# Substitutions in a minibinder against Integrase regulator R

Target, Integrase regulator R: MNRNEPGPSTAGWLTQEAYRQFEHTASLKGLLQPFKGKGELESLAQLARSIEAQLAELMTRLEQSARHAPYSLLNLRLARQSTGAGSTFLRWRSRDFSRMGVNVWADQMNNPTHSPSLRQALYHAEIDRIALNLQMSVTHSLYRQAVECAGKMTLAEELLRQFPNPRSIQHEHSFHR

Starting binder: MTREEIEEKFNRNLADLFAAAHEFFKKNPGDDEAYKKFLEKGLLKVFAKYFADLREAGLSPNQ

This is the structural model for those sequences.
């Protein structure tokens, strides 16, 4: 119980409750084939893409949260930016896009007129931005590794089939179903 | 375990992992590499448990 904790905007946006609203696992069921080894890697890749979609929805929520109190009057916003590899991340920006990056946020932290409560909210917002960006980066890297590993297993299986083991051929041929 | 139970457990473990990773980062700000490794290891464990549970129940990943 967090009876002394300030609201989501001052304590950060990414609570355990935010993560418990992940909704997309049902869509992964329809895409998977029952494969052993390589099939599980392909399934893992599909799960990772679903997780990326959920993280992107959280990024949208953070972008919106940054437009509301206590941030609403600040020259500070979040922007989503895509990578060339098809991933996405959050950056700080000024309202008019004339400035981008962490220095926009740092100028707000260094403003001596901001209340201690506002500084704490800004600190937690930056922690959430960094954490969510890293969660996206790790998940996307896992997706790419799973696809690469499954491709290598496909090649290894093709090479093995070219030189069947005589002792194993009778048993495997008899048990194919 | 039923497929529904296994998937509910996976979703809970996944959510708990991201929340725990976030708490780890709060306690260790600025150590991005430790955070990435924590999360990477955790994700692999969550996925491995999910596939192990499916195999023990005789279920396929796409049912």
């Amino acid at each position: 119980m967090n009876r002394n904790e300030p609201g989501p905007s001052t304590a950060g946006w990414l609570t355990q409750e935010a993560y418990r609203q992940f909704e997309h696992t049902a869509s992964l069921k329809g895409l998977l084939q029952p494969f052993k080894g390589k099939g599980e890697l392909e399934s893992l890749a599909q799960l990772a893409r679903s997780i990326e979609a959920q993280l992107a929805e959280l990024m949208t929520r953070l972008e919106q949260s940054a437009r509301h109190a206590p941030y609403s009057l600040l020259n500070l916003r979040l922007a989503r930016q895509s990578t060339g590899a098809g991933s996405t991340f959050l950056r700080w920006r000024s309202r008019d896009f004339s400035r981008m990056g962490v220095n926009v946020w740092a100028d707000q932290m260094n403003n001596p007129t901001h209340s201690p409560s506002l500084r704490q909210a800004l600190y937690h917002a930056e922690i959430d931005r960094i954490a969510l960006n890293l969660q996206m980066s790790v998940t996307h890297s896992l997706y790419r590794q799973a696809v690469e590993c499954a491709g290598k297993m496909t090649l290894a299986e093709e090479l093995l089939r070219q030189f069947p083991n005589p002792r194993s051929i009778q048993h495997e041929h008899s048990f194919h179903r | 375990m039923t497929r529904e139970e296994i998937e509910e457990k996976f979703n809970r473990n996944l959510a708990d992992l991201f929340a725990a990773a976030h708490e780890f980062f709060k306690k260790n700000p600025g150590d991005d590499e430790a955070y990435k490794k924590f999360l990477e290891k955790g994700l692999l464990k969550v996925f491995a448990k999910y596939f192990a549970d499916l195999r023990e129940a005789g279920l396929s990943p796409n049912q």

All structures and binding effects described here were predicted by computation, not measured.

Trial 1. The binder was changed by p.Ala48Ile, and the predicted result was enhanced binding. Ala48, in the binder's second helix, had made no steady contact, whereas isoleucine packed against Pro34 and Phe35 in a target loop. The longer, branched side chain probably reached a nonpolar patch that a methyl group could not. This variant became the parent sequence.

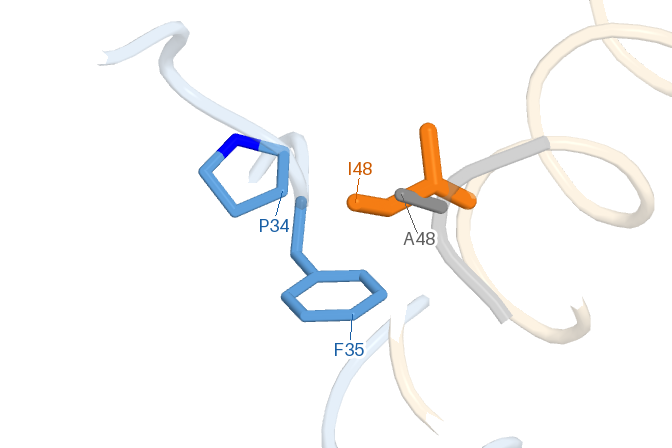
The p.Ala48Ile site with target Pro34 and Phe35, showing the old side chain in gray, the new one in orange and target residues in blue. These views use one predicted model apiece and draw its polar contacts as dashes; the text counts only contacts that most of the models share.

Trial 2. The p.Phe18Leu/p.Phe51Leu variant was built from the parent sequence and was predicted to be a far weaker binder. Phe18, in the first helix, had rested on target Ile51, Leu55 and Gln135; in a shifted pose, leucine met Tyr19, Phe22 and Gln135 instead. In the second helix, Phe51 had covered target Phe35, Glu40, Ser43 and Leu44, of which leucine kept only Glu40. Either lost ring could have unseated the binder, and neither substitution was kept.

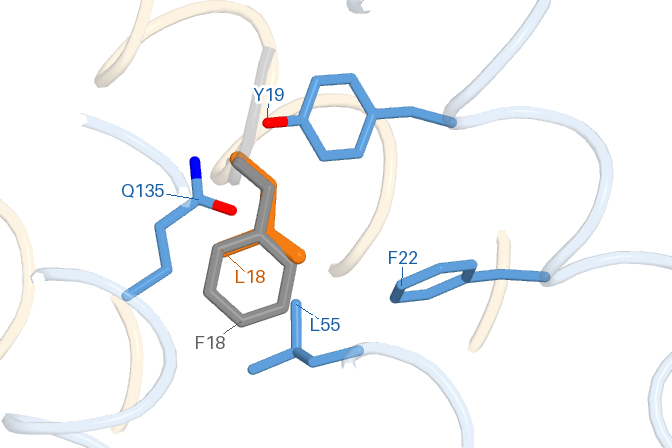
The p.Phe18Leu site with target Tyr19, Phe22, Leu55 and Gln135, the old binder laid onto the new pose.

Trial 3. Together, p.Phe18His and p.Lys36Tyr rendered the binder far less potent in the prediction. No reliable pose emerged, so the new contacts were unknown. Histidine may have been too polar to replace Phe18 beside target Ile51 and Leu55, but tyrosine at position 36, where lysine had grazed target Leu134 and Val138, could also have contributed. The parent sequence was retained.

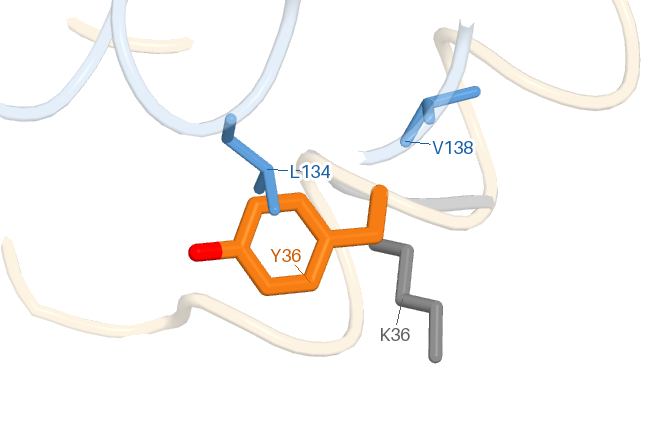
The p.Lys36Tyr site with target Leu134 and Val138, the variant laid onto the earlier pose.

Trial 4. For p.Phe18Met with p.Phe47Gln, predicted binding showed a large regression from the parent sequence. Phe47, in the second helix, had packed against target Phe35, Leu44, Leu47, Ile51 and Leu142; glutamine retained only Leu44 and Leu47. The pose moved, and Met18 exchanged target Ile51 for Tyr19 and Phe22. A polar amide plausibly suited the hydrophobic site poorly, although its effect was not isolated. Both substitutions were discarded.

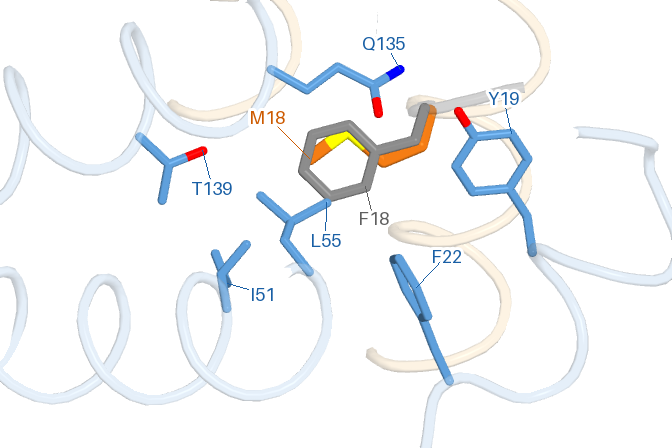
The p.Phe18Met site with target Tyr19, Phe22, Ile51, Leu55 and Gln135, the old binder laid onto the new pose.

Trial 5. The binder received p.Phe18Pro and p.Phe25Leu, and severe impairment of binding was predicted. The variant could not be placed with confidence. Proline may have distorted the first helix, while leucine removed the ring that had lain across target Ile127, Ile130 and Ala131. The parent sequence was unchanged.

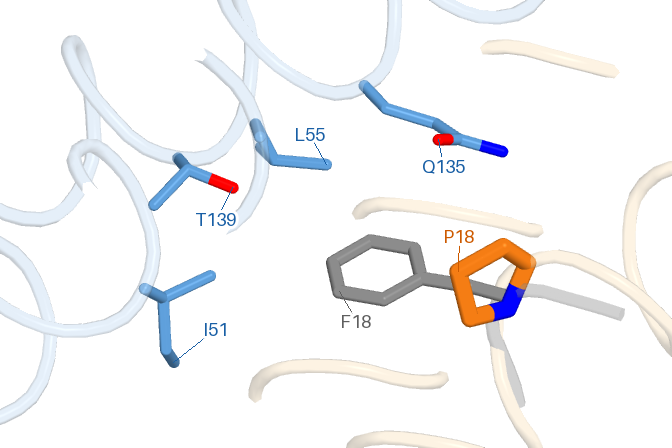
The p.Phe18Pro site with target Ile51, Leu55, Gln135 and Thr139, the variant laid onto the earlier pose.

Trial 6. The p.Phe25Thr/p.Ile48Glu variant, derived from the parent sequence, was computed to bind much more weakly. Thr25 still touched target Ile127 and Ala131 but no longer Ile130, and Glu48 lost the contacts with target Pro34 and Phe35. Both substitutions put polar groups where nonpolar surfaces had met, a likely cause of the loss. Neither was kept.

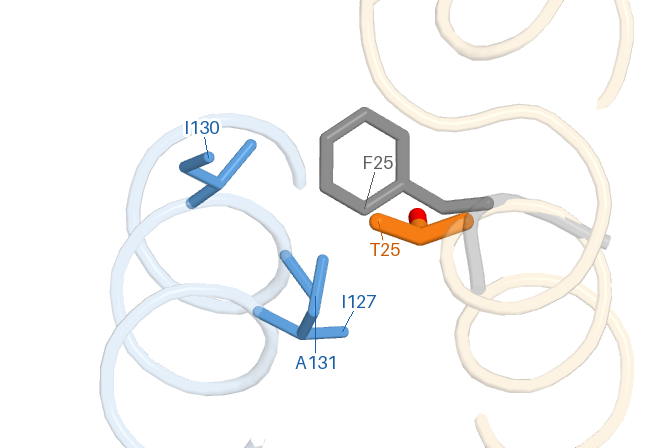
The p.Phe25Thr site with target Ile127, Ile130 and Ala131, the old binder laid onto the new pose.

Trial 7. Introducing p.Leu43Ile and p.Phe51Met made the binder much less potent in the model. Leu43, in the second helix, had brushed target Val138, Thr139 and Leu142, and isoleucine packed on Leu142. Met51 held only target Phe35, and the pose shifted. As in trial 2, this suggested that an aliphatic chain could not replace the broad ring of Phe51, though both trials included another substitution. The variant was dropped.

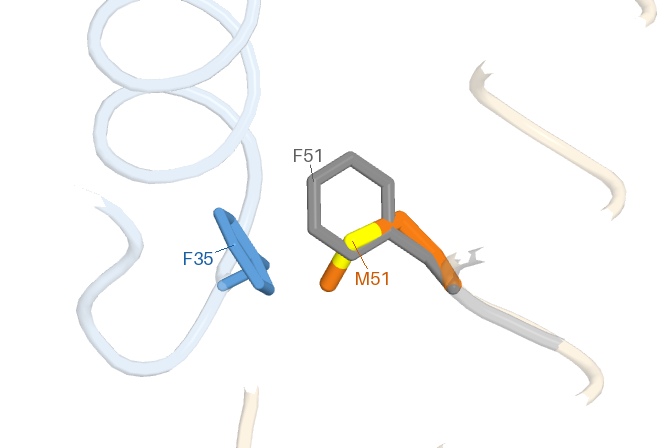
The p.Phe51Met site with target Phe35, the old binder laid onto the new pose.

Trial 8. With p.Leu44Tyr and p.Pro61Lys, predicted binding regressed from the parent sequence. Binder Leu44 had packed on target Phe35, but tyrosine found no steady partner. Pro61, in the binder's terminal loop, had rested on target Gly39 and Glu40, with a backbone hydrogen bond to Ser43. In the altered pose, Lys61 lay against target Pro34 and Phe35, hydrogen-bonding to the Phe35 backbone, while binder Phe47 and Ile48 lost their hold on that loop. The exchange was apparently unfavorable and was not kept.

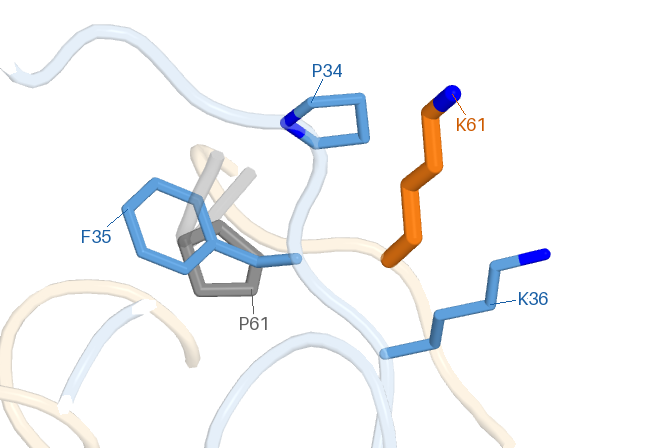
The p.Pro61Lys site with target Pro34, Phe35 and Lys36, the old binder laid onto the new pose.

Trial 9. The binder was altered by p.Glu40Asp and p.Leu44Phe, with a large predicted impairment. The shorter Asp40 scarcely reached target Val138, on which glutamate had packed. Phe44, like Tyr44, failed to engage target Phe35, and the pose again shifted. An aromatic ring may have fitted poorly at this second-helix position, although neither was tested alone. The parent sequence stood.

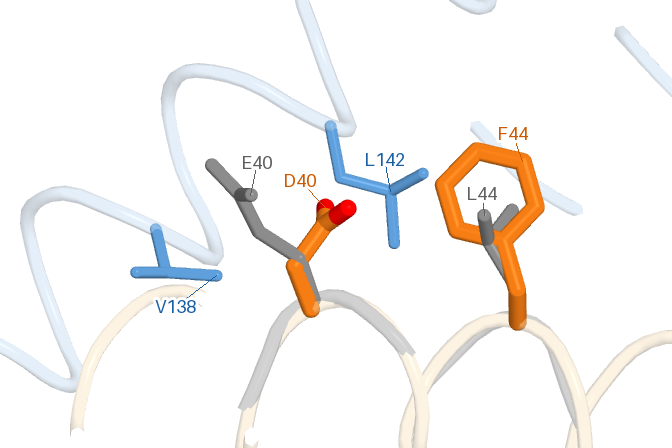
The p.Leu44Phe and p.Glu40Asp sites with target Val138 and Leu142, the old binder laid onto the new pose.

Trial 10. The p.Glu7Lys/p.Lys41Glu variant was built from the parent sequence and was predicted to be the stronger binder. Neither position, one in each helix, touched the target steadily before or after, so contacts did not explain the gain. The paired reversals redistributed charge without changing its total. Both were carried forward in the new parent sequence.

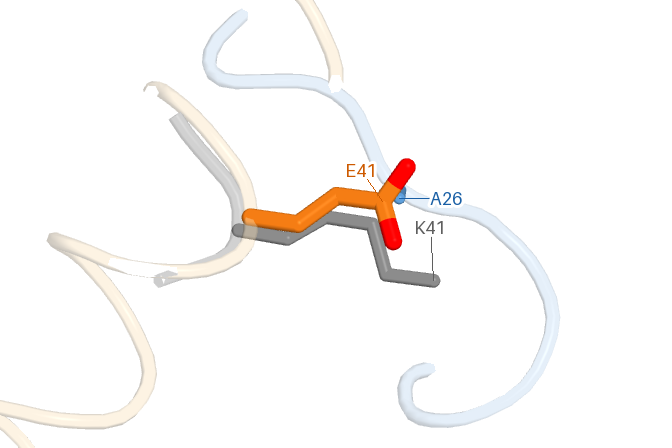
The p.Lys41Glu site with target Ala26.

Trial 11. Adding p.Glu4Lys and p.Lys37Arg left the binder about equally potent in the prediction. Position 4, in the first helix, remained clear of the target, and Arg37, in the second, only grazed target Ala26. Such marginal contact was consistent with little effect, and neither substitution was adopted.

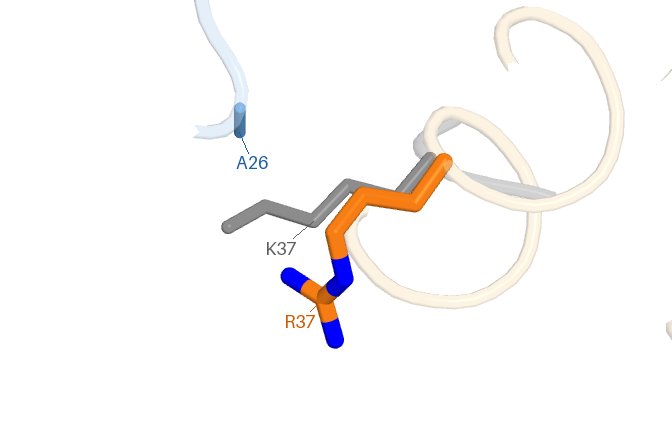
The p.Lys37Arg site with target Ala26.

Trial 12. For p.Lys37Arg with p.Ser60Asp, predicted binding was essentially unchanged. Neither position had a steady target contact in either design. The pose shifted, and in the binder's terminal loop Asn62 gained a hydrogen bond to the backbone of target Gly39 as Pro61 lost contact with that residue. These changes may have offset each other. The parent sequence was retained.

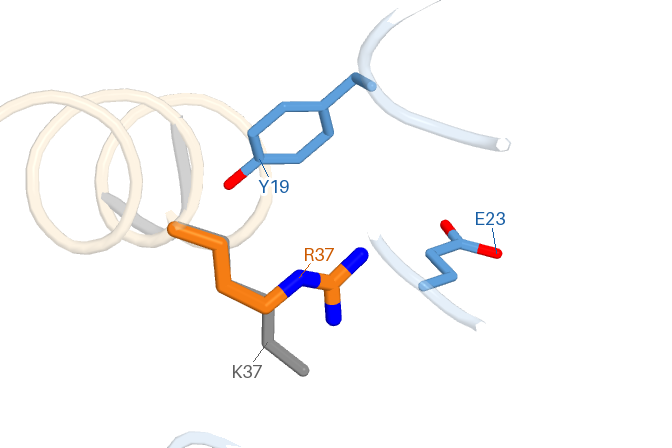
The p.Lys37Arg site with target Tyr19 and Glu23, the old binder laid onto the new pose.

Trial 13. The binder was changed by p.Lys26Tyr, and impaired binding was predicted. Lys26, in the first helix, had lightly touched target Ile127. Tyrosine packed on target Ile127 and His124 and hydrogen-bonded to the latter, but binder His22, a helical turn away, lost its packing on target Asp128 and Ala131. The new contacts seemed to cost more than they supplied, and the substitution was discarded.

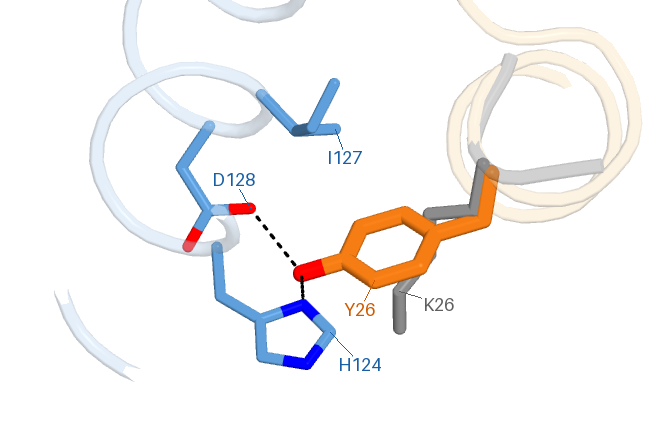
The p.Lys26Tyr site with target His124, Ile127 and Asp128.

Trial 14. The p.Asp32Leu/p.Phe38Arg variant, made from the parent sequence, was modelled as the stronger binder. Asp32, early in the second helix, had only skimmed target Ile130 and Leu134, whereas leucine packed on Leu134. Position 38 made no steady target contact with either side chain. Replacing a carboxylate beside a hydrophobic patch was a plausible benefit, but the two effects were not separated. This variant became the parent sequence.

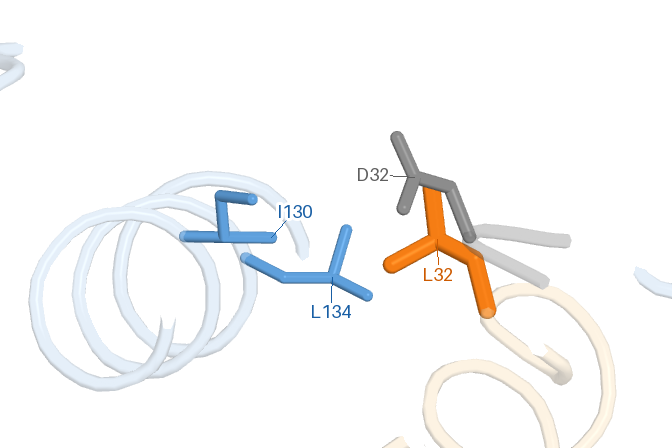
The p.Asp32Leu site with target Ile130 and Leu134.

Trial 15. Combining p.Lys37Phe and p.Glu40Arg left predicted potency about the same. Phe37 did not engage the target, and Arg40 traded packing on target Val138 for a hydrogen bond to Gln145. Binder Leu44 took over the contact with target Leu142 from Phe47. The exchanges appeared to balance, and neither substitution was kept.

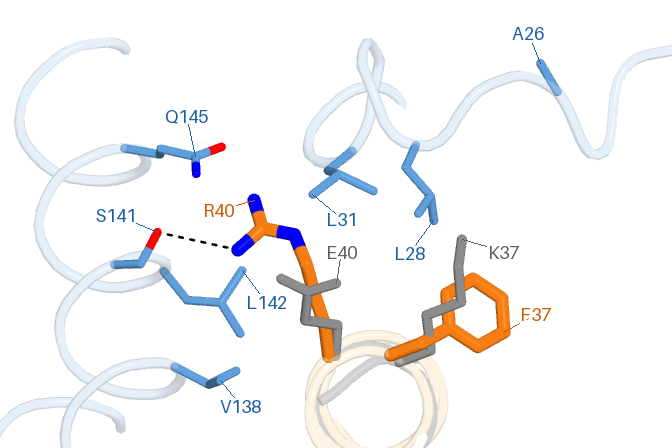
The p.Glu40Arg and p.Lys37Phe sites with target residues including Ala26, Val138, Leu142 and Gln145.

Trial 16. With p.Phe18Ser and p.Leu32Gln, the computed outcome was a regression from the parent sequence. Ser18 lost target Ile51 and Leu55 and only brushed Gln135. Gln32 packed on target Ile130 and Leu134, while binder Lys36 lost Leu134. Reduced hydrophobic burial was a likely cause. The loss was milder than in the earlier pairs involving position 18, so side-chain size there could not alone explain those results. The variant was dropped.

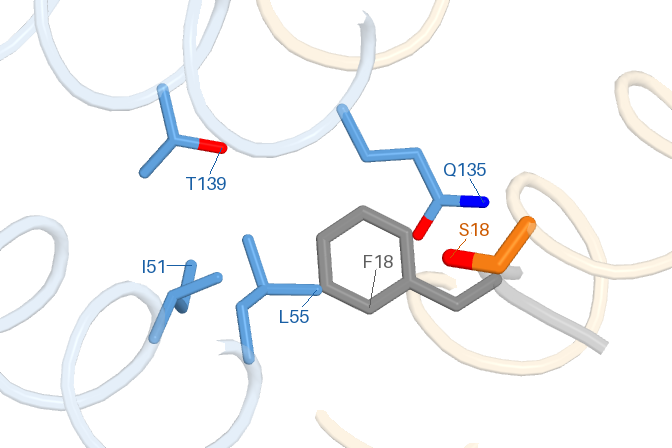
The p.Phe18Ser site with target Ile51, Leu55, Gln135 and Thr139.

Trial 17. The binder was altered by p.Tyr35Trp, and severe impairment was predicted. Tyr35, in the second helix, had hydrogen-bonded to target Gln135 and the backbone of Ala131. Tryptophan preserved the packing on target Ala131 and Leu134 but formed neither bond. This single substitution pointed to the tyrosine hydroxyl as important, although the added bulk may also have mattered. Tyr35 was retained.

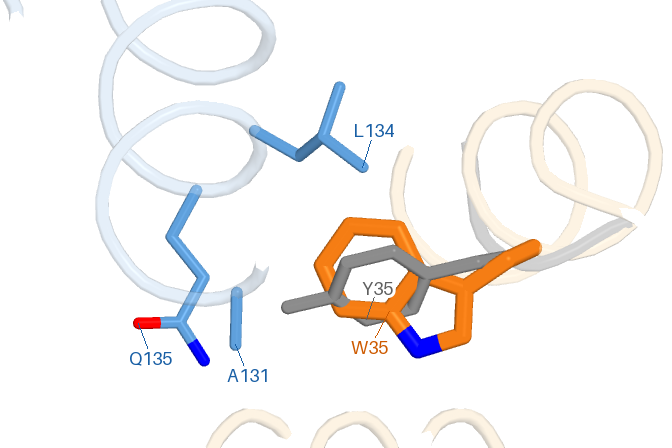
The p.Tyr35Trp site with target Ala131, Leu134 and Gln135, the old binder laid onto the new pose.

Trial 18. The p.Leu43Tyr/p.Phe47Tyr variant was built from the parent sequence and was predicted to bind far more weakly. Tyr43 packed on target Ile51, Val138, Thr139 and Leu142, which leucine had only grazed, and hydrogen-bonded to Thr139. However, Tyr47 lost target Phe35 and Ile51, while binder Phe25 and Leu32 lost target Ala131 and Leu134, respectively. Crowding or a buried hydroxyl may have outweighed the new contacts. Neither substitution was kept.

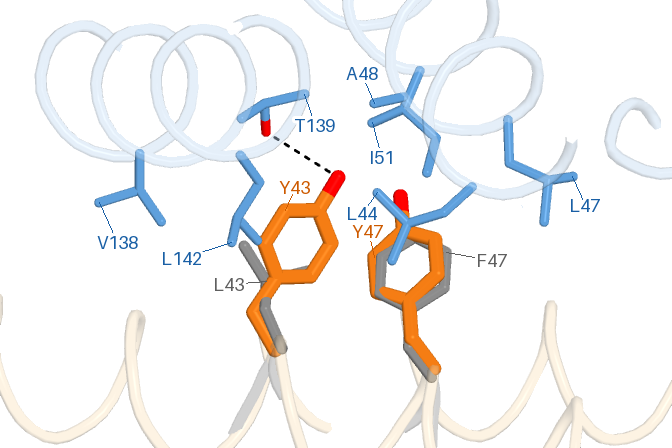
The p.Phe47Tyr and p.Leu43Tyr sites with target Leu44, Leu47, Ile51, Val138, Thr139 and Leu142, the old binder laid onto the new pose.

Trial 19. On its own, p.Phe18Trp left the binder about equally potent in the model. Tryptophan kept target Leu55 and Gln135 but lost Ile51. The site appeared to tolerate a larger aromatic ring without benefiting from it, and the parent sequence was retained.

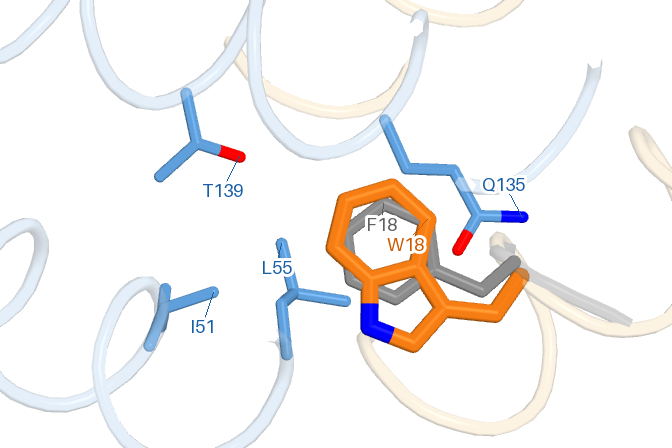
The p.Phe18Trp site with target Ile51, Leu55, Gln135 and Thr139.

The best design was the variant from trial 14, carrying p.Glu7Lys, p.Asp32Leu, p.Phe38Arg, p.Lys41Glu and p.Ala48Ile. It had a confidently modelled interface and was predicted to bind far better than the starting binder.

Final binder: MTREEIKEKFNRNLADLFAAAHEFFKKNPGDLEAYKKRLEEGLLKVFIKYFADLREAGLSPNQ

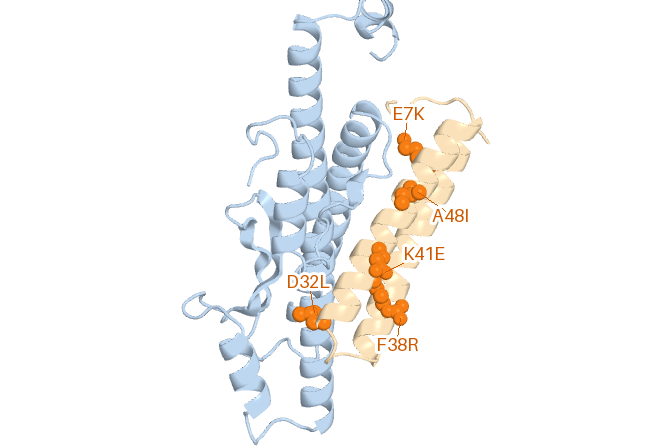
The final complex, with the target in pale blue, the binder in pale orange and side chains that differ from the start as orange spheres.

Overall, the predictions favored a binder that covered the target's hydrophobic helical surface with aromatic rings. These were Phe18 (or tryptophan) against target Leu55 and Gln135, Phe25 against Ile127, Ile130 and Ala131, Phe47 against Leu44, Leu47, Ile51 and Leu142, and Phe51 against Phe35 and Leu44. At the margins they favored aliphatic side chains, with binder Ile48 and Leu44 on the target loop around Phe35, and probably Leu32 on target Leu134. Tyrosine was preferred at binder position 35, where it hydrogen-bonded to target Ala131 and Gln135. The binder's His22 hydrogen bond to target Asp128 and Arg55 salt bridge to target Glu40 were also present in the final design, but neither binder residue was varied.

The predictions disfavored smaller or more polar replacements for those phenylalanines, and aromatic rings at binder positions 43 and 44, although this evidence came from paired substitutions. Tryptophan at position 35 and tyrosine at position 26 were each disfavored alone, the latter suggesting that new contacts should be avoided when they displace established ones.